User: A loop proline, contacted through both its ring and its backbone, marks the site for a nanobody on this DUF3253 domain-containing protein from Pseudomonadota.

Target: MSQESEGHAPETIEQAILDLLTRREPGRTVSPMDVARALGSDHPDDWGPLMQPVRRAAVKLMKEGRLVITRKGRPVDPDDFRGVYRLSLPSDASPDDQGAGNSASV

Starting nanobody: EVQLVESGGGVVQPGGSLRLSCAASGFTLMDLVVYWYRQAAGIERELIASISSSGRIYYVDSVKGRFTISRDNSENTMYLQMNSLRAEDTGLYYCATIIFRGGEGRLVWGQGTLVTVSS

Structure prediction before any mutation:
Amino acid sequence: MSQESEGHAPETIEQAILDLLTRREPGRTVSPMDVARALGSDHPDDWGPLMQPVRRAAVKLMKEGRLVITRKGRPVDPDDFRGVYRLSLPSDASPDDQGAGNSASV
Amino acid sequence: EVQLVESGGGVVQPGGSLRLSCAASGFTLMDLVVYWYRQAAGIERELIASISSSGRIYYVDSVKGRFTISRDNSENTMYLQMNSLRAEDTGLYYCATIIFRGGEGRLVWGQGTLVTVSS
């Protein structure tokens, strides 16, 4: 069987995630699409198939304490989440992330 | 009530050692990722170490080889052994974890324990 369209090894995807998170300014998130595009290209046929492998890598990394998956600024359960998500470093966490403090919405 | 409490901070000379504790109540800590952070004056809080539920450990380069995470399942407590302390290690040290309910995480923080490294 040919492997001409095989995806990246899970460790390669994990490293791409961590590299992008490390290169971003503290407090900035990374989208899974940013990771998929970094591994493939800007063509949807190249990055689209990487979205699920990226999700699996992100879940593994979160369980290892290397990143946090968030939706709308809140951590998700890595075993039970749906919808649009972002990736952040655990170093970006704040005691006030749970909706406390002086938000701009005041 | 869900709570994390850090302890073991203090004043120590450069080269000294301290052992910090992170004790959990109201939930079981050992099945969760536990993070250690520190915050020095004028610097944003930084992650310095973490341990996964499976025992995989991460350290940032600035503490690798000097700090060691461990756990005591019977005490529902995680520890941070800090050796070869330096002035730049001075700061407020926090442990944190994420507990989960219904696909949503809740970040739990302790109040912190102060470490001062000074001659």
């Amino acid at each position: 069987m040919s492997q001409e369209s095989e995806g990246h090894a899970p460790e390669t995807i994990e490293q791409a995630i961590l590299d992008l998170l490390t290169r971003r300014e503290p407090g900035r998130t990374v989208s899974p699409m940013d990771v998929a595009r970094a591994l493939g290209s800007d063509h949807p046929d190249d990055w689209g198939p990487l979205m699920q492998p990226v999700r699996r890598a992100a879940v593994k990394l979160m369980k290892e304490g290397r990143l946090v998956i968030t939706r709308k600024g809140r951590p998700v359960d890595p075993d039970d989440f749906r919808g649009v998500y972002r990736l952040s470093l655990p170093s970006d966490a704040s005691p006030d992330d749970q909706g406390a403090g002086n938000s701009a919405s005041v | 009530e869900v709570q994390l409490v850090e302890s073991g901070g203090g004043v120590v000379q450069p080269g000294g050692s301290l052992r910090l504790s992170c004790a959990a109540s109201g939930f079981t800590l050992m099945d969760l990722v536990v993070y250690w952070y520190r915050q020095a004056a004028g610097i944003e809080r930084e992650l310095i170490a973490s341990i996964s539920s499976s025992g995989r450990i991460y350290y940032v380069d600035s503490v690798k080889g000097r700090f060691t995470i461990s756990r005591d399942n019977s005490e529902n407590t995680m520890y941070l052994q800090m050796n070869s302390l330096r002035a730049e290690d001075t700061g407020l040290y926090y442990c944190a974890t994420i507990i989960f309910r219904g696909g949503e995480g809740r970040l739990v923080w302790g109040q912190g324990t102060l470490v001062t490294v000074s001659s």

How do the two fit together?

Advisor: Every structure and outcome here is predicted, and none comes from a binding experiment. Numbering runs sequentially along each chain, without an antibody scheme.

That proline is target P75, whose loop lies against the nanobody's CDR3. CDR1 and CDR2 cover target K63 to G65, while framework residues meet the stretch from target P90 to P95.

User: What does G105R in the nanobody do?

Advisor: G105, in CDR3, makes a backbone-to-backbone hydrogen bond with target P75. The design ranks lower than the parent sequence, meaning the best one so far. It has no reliable placement on the target, possibly because backbones this close leave little room for a side chain.

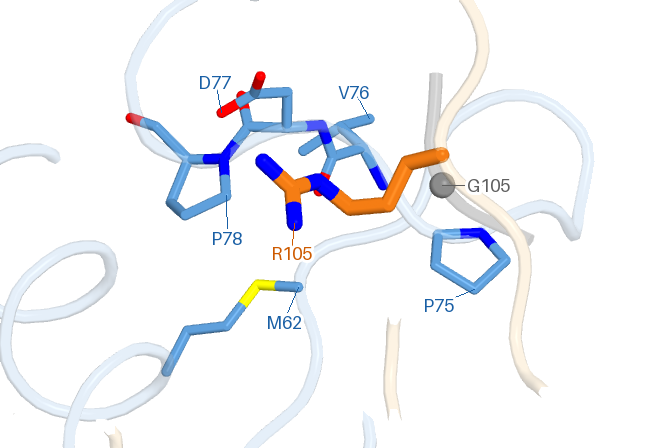
G105R overlaid on the parent's pose near target P75, V76 and D77, with the old residue gray, the new one orange and the target blue. Here and below, any dashes link polar atoms that lie close in one sampled model; the description keeps to bonds found in a majority of the models.

User: And G103D?

Advisor: G103, also in CDR3, pairs its backbone with that of target D77. This replacement scores below the parent sequence. The pose is uncertain, though losing glycine's flexibility or bringing an acid near target D77 and D80 could be responsible.

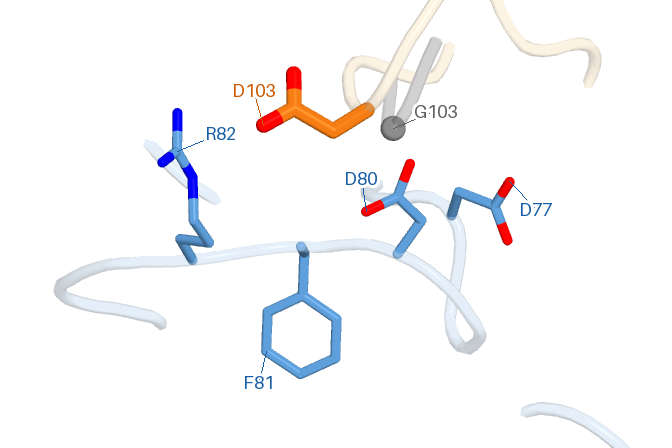
G103D with target D77, D80, F81 and R82.

User: How does G105A fare?

Advisor: It adds just a methyl group to the glycine bonded to target P75, and the design ranks lower. No dependable pose emerges, which suggests that even a small side chain is unwelcome here.

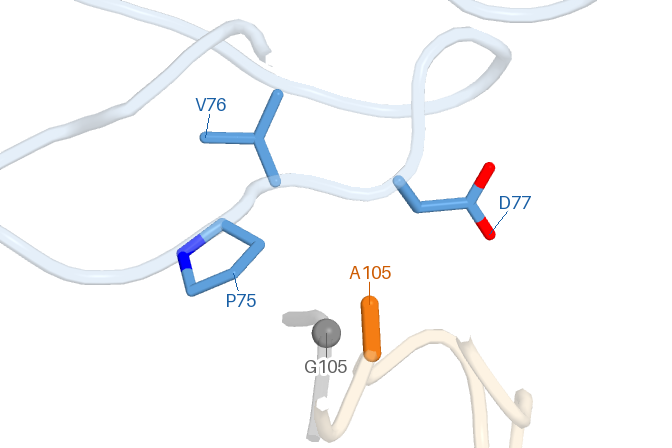
G105A overlaid on the parent's pose beside target P75, V76 and D77.

User: What about Y35L + R56H?

Advisor: Y35 in CDR1 rests against target G65 and P90, and R56 in CDR2 forms a salt bridge with target E64. The pair scores below the parent sequence. With two replacements and no trustworthy pose, neither can be singled out.

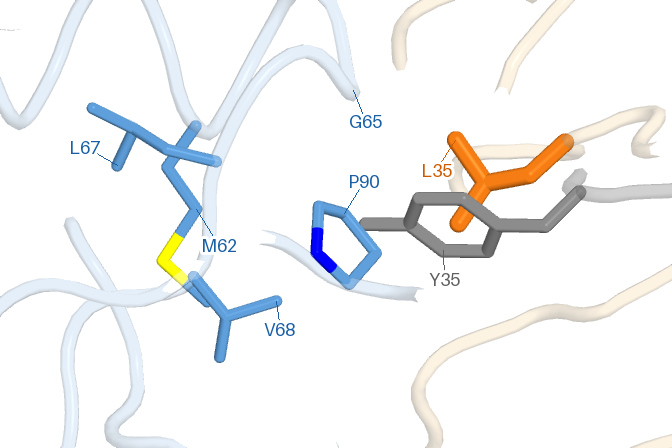
Y35L among target M62, G65, V68 and P90.

User: And Y35N alone?

Advisor: Here a small amide replaces the ring lying on target G65 and P90. The design ranks lower, and its placement is unresolved. Glycine and proline offer good surfaces for an aromatic ring, and asparagine probably cannot cover them.

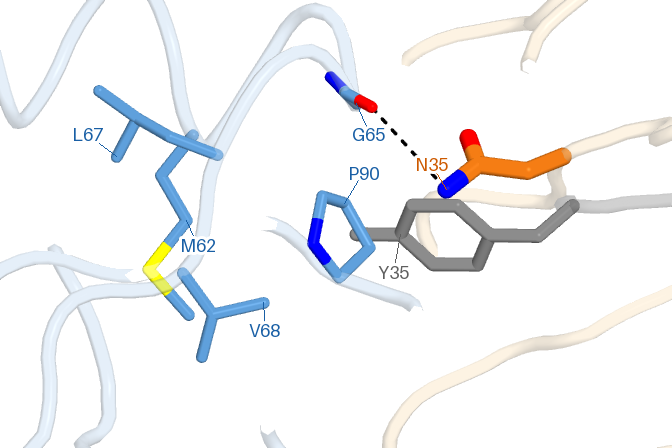
Y35N with target G65, L67, V68 and P90.

User: What happens with Y58L?

Advisor: Y58, in CDR2, has no consistent contact with the target. This design ranks higher and becomes the parent sequence. The leucine packs against target R66, perhaps fitting the nonpolar stem of that arginine better than a rigid ring can.

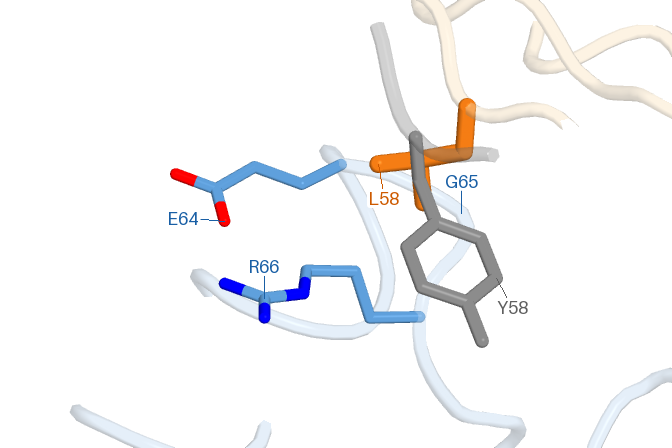
Y58L beside target E64, G65 and R66.

User: How does G103H compare?

Advisor: It replaces the glycine bonded to the backbone of target D77, and scores far below the parent sequence. The pose is too doubtful to interpret. Since both histidine and aspartate do poorly, the loss of glycine is a likelier cause than charge alone.

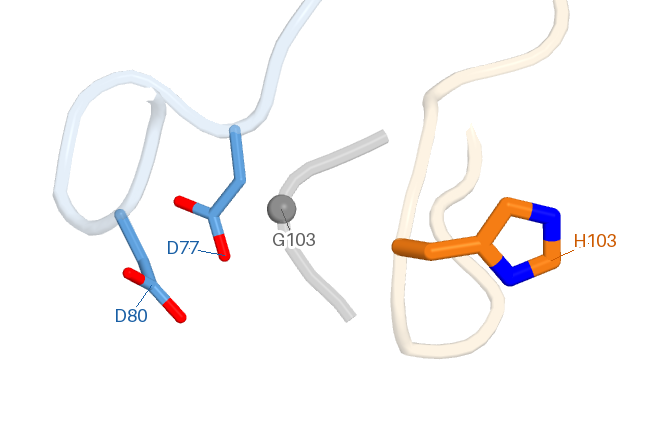
G103H near target D77 and D80.

User: What about E104Y + V108Y?

Advisor: Both lie in CDR3, where E104 grazes target P75 and D77, and V108 brushes target S103. The design ranks lower. Y104 only skims target P75, while Y108 packs against target G101 and binder F100 gains contact with target P75. However, framework W109 loses target A93 and S94, a loss that may outweigh the new packing.

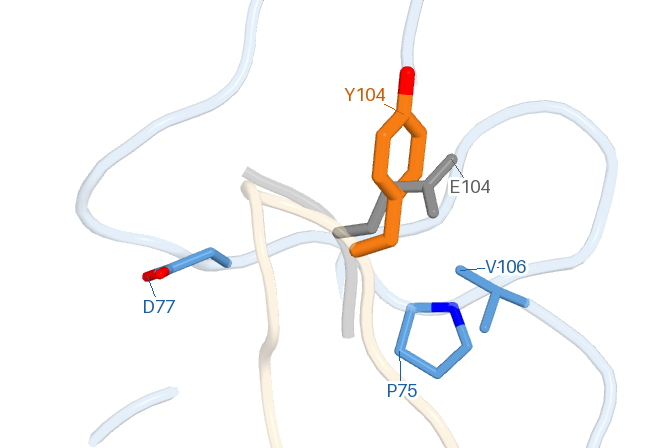
E104Y with target P75, D77 and V106.

User: And Y35W + G105M?

Advisor: These change the ring on target G65 and P90 and the glycine bonded to target P75. Together they rank far lower than the parent sequence, with no credible pose. Added bulk may crowd either spot, but the two effects cannot be separated.

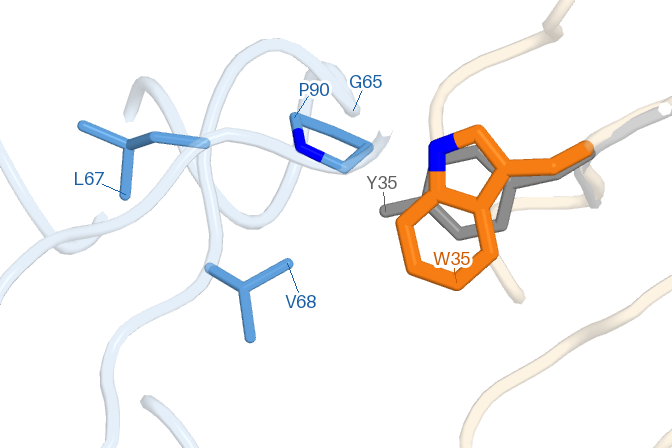
Y35W overlaid on the parent's pose near target G65, V68 and P90.

User: What does R56I do?

Advisor: R56 lies against target E64 and forms a salt bridge with it. The design scores far above the parent sequence, so R56I is carried forward with Y58L. Isoleucine keeps the packing on target E64 without the charge pair. Exposed salt bridges often contribute little because water competes for them, and a compact, neutral side chain may also avoid repulsion from nearby target R66.

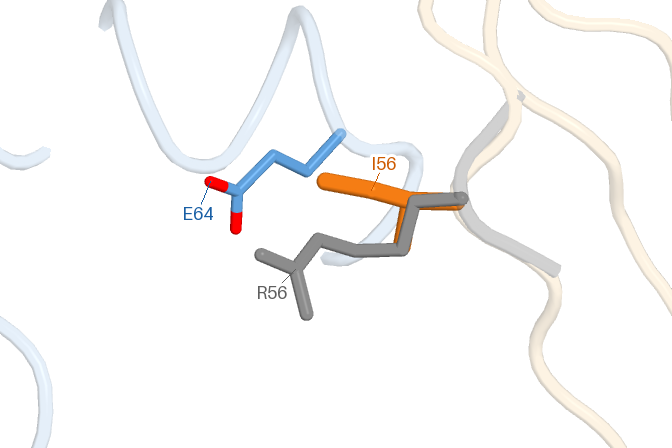
R56I next to target E64.

User: How about M30G + L107W?

Advisor: M30 in CDR1 makes no lasting target contact, and L107 in CDR3 only just reaches target A93. The design ranks higher, and both replacements join the parent sequence.

G30 still has no steady partner, but W107 spans target P75 and A93. Framework R45 also gains a hydrogen bond to the backbone of target A93 and packing against target S94. The broad indole bridging two parts of the site is a plausible explanation, although no design separates it from M30G.

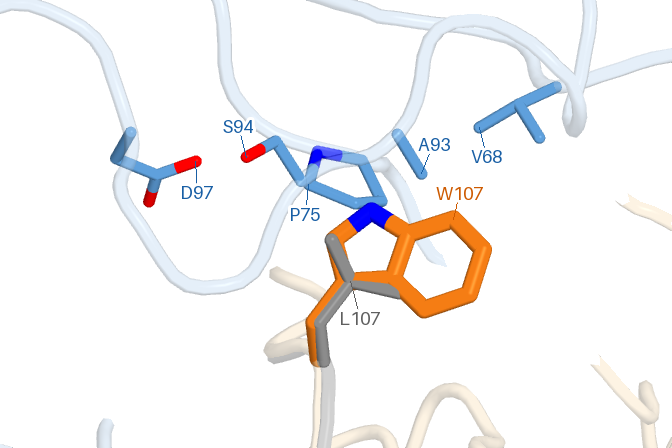
L107W among target V68, P75, A93 and S94.

User: What does G105M do in this parent sequence?

Advisor: G105 still has its backbone bond to target P75. With methionine, the design scores below the parent sequence. The new side chain lies on target P75, V76 and D77, but the backbone bond is gone, and binder F100 loses target M62, V76 and D77. As with arginine and alanine, a side chain seems to disrupt the close fit of CDR3.

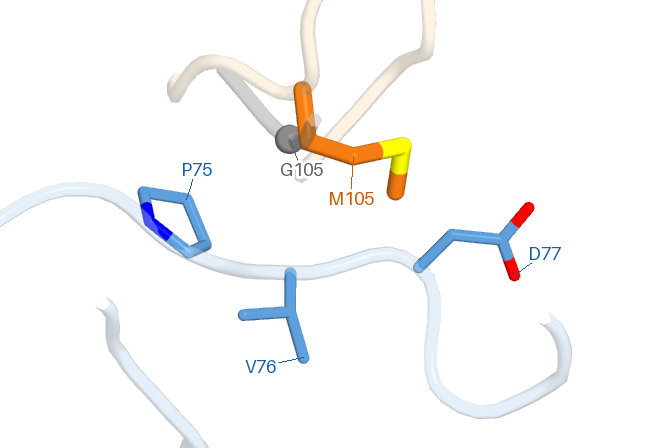
G105M beside target P75, V76 and D77.

User: And V33S + G103H?

Advisor: V33 in CDR1 sits against target K63 and G65, while G103 bonds to the backbone of target D77. This combination ranks far lower. S33 has no stable contact, binder Y35 loses target G65, and H103 trades the backbone bond for a hydrogen bond to target D80. G103H alone carries a large penalty in an earlier parent, so the share due to V33S is unclear.

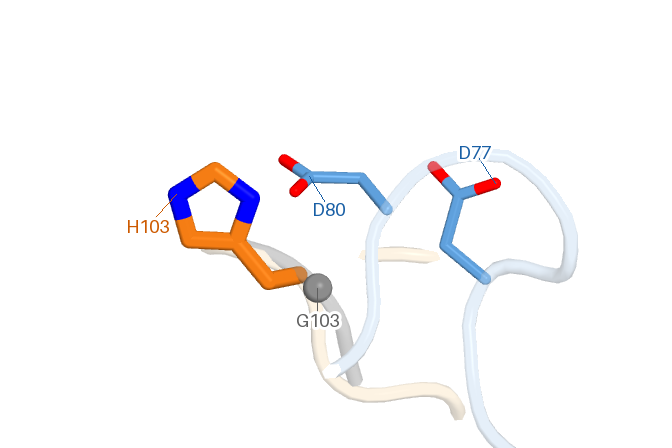
G103H with target D77 and D80.

User: What about S52Y?

Advisor: S52, in CDR2, is tucked against target E64. Tyrosine there scores far below the parent sequence. It still touches E64, but binder I56 loses that contact, binder V33 loses target K63, and binder R45 loses its bond to target A93. The large ring probably pushes the surrounding interface out of position.

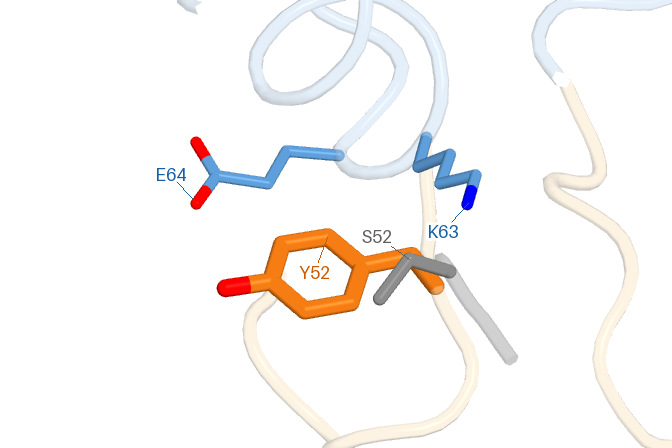
S52Y near target K63 and E64.

User: How does Y35D fare?

Advisor: An acid replaces the ring covering target G65 and P90, and the design ranks far lower. D35 makes no persistent contact, and binder R45 loses its hold on target A93 and S94. Like asparagine, aspartate is probably too short and polar for this surface, and burying its charge could add to the cost.

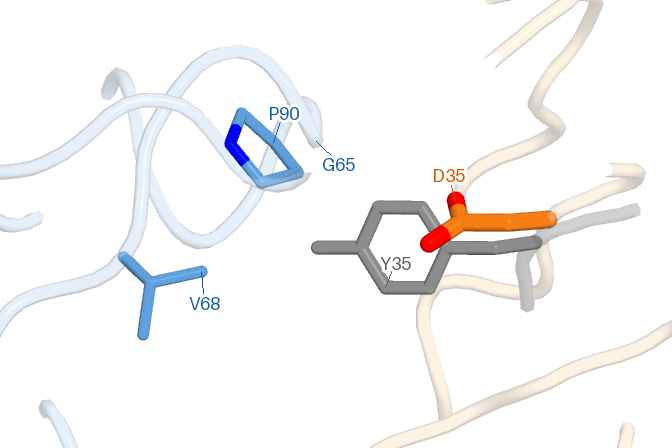
Y35D with target G65, V68 and P90.

User: And I56R + I98V?

Advisor: I56 rests on target E64, and I98 in CDR3 contacts target V68 and P75. The design scores below the parent sequence. R56 regains the salt bridge but sits near the like charge of target R66, while the shorter V98 keeps target P75 and loses V68. Either could contribute, and the result agrees with the earlier preference for isoleucine at position 56.

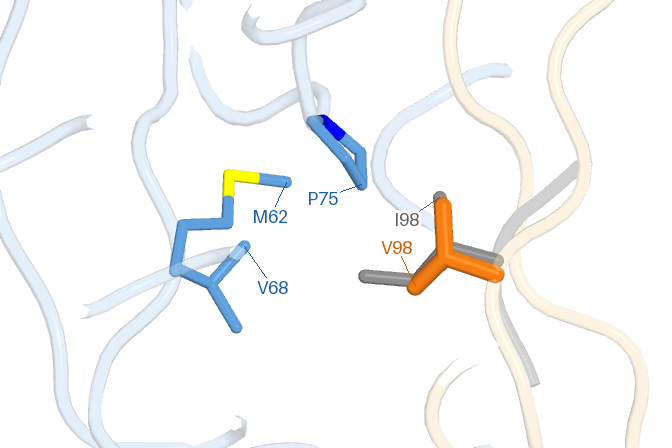
I98V among target M62, V68 and P75.

User: What does L58N + R106E do?

Advisor: L58 leans on target R66, and R106 in CDR3 has no regular target contact. The design ranks about level with the parent sequence, which stays unchanged. N58 hydrogen-bonds to the backbone of target E64, and E106 finds no steady partner. The polar bond may make up for the lost packing, though the two replacements could also offset each other.

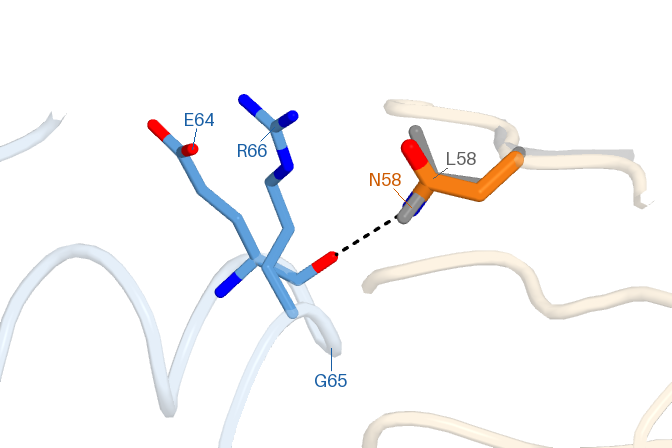
L58N beside target E64, G65 and R66.

User: Which design is best overall?

Advisor: The one carrying M30G + R56I + Y58L + L107W. It ranks far higher than the starting nanobody, and its interface is predicted with confidence.

Its sequence is: EVQLVESGGGVVQPGGSLRLSCAASGFTLGDLVVYWYRQAAGIERELIASISSSGIILYVDSVKGRFTISRDNSENTMYLQMNSLRAEDTGLYYCATIIFRGGEGRWVWGQGTLVTVSS

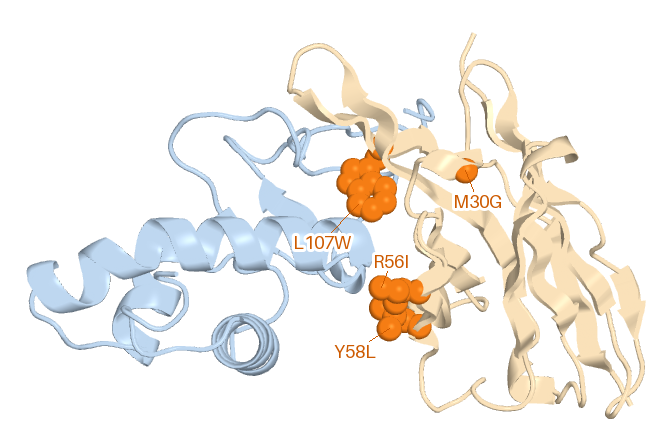
The whole final complex, with the target pale blue, the nanobody pale orange and the side chains that differ from the start as orange spheres.

User: So what does this target want from a binder?

Advisor: The predictions favor a CDR3 that pairs backbone to backbone with target P75 and D77, through glycines at binder positions 105 and 103. Hydrophobic side chains surround that pairing: I98 on target V68 and P75, F100 on target M62 and V76 to P78, and W107 between target P75 and A93.

Around target K63 to R66, they favor a small residue at binder position 52, isoleucine at 56 and leucine at 58, where asparagine may also serve. Binder V33 covers target K63 and G65, and the ring of binder Y35 links target G65 to P90. Framework Y37 and R45 add hydrogen bonds to the target backbone, while L47 and W109 pack along target P90 to P95.

The predictions argue against side chains on either of those two glycines, short polar residues at 35, a bulky ring at 52 and arginine at 56. They also suggest judging each new contact by what it displaces, since extra packing in one spot can come with larger losses elsewhere.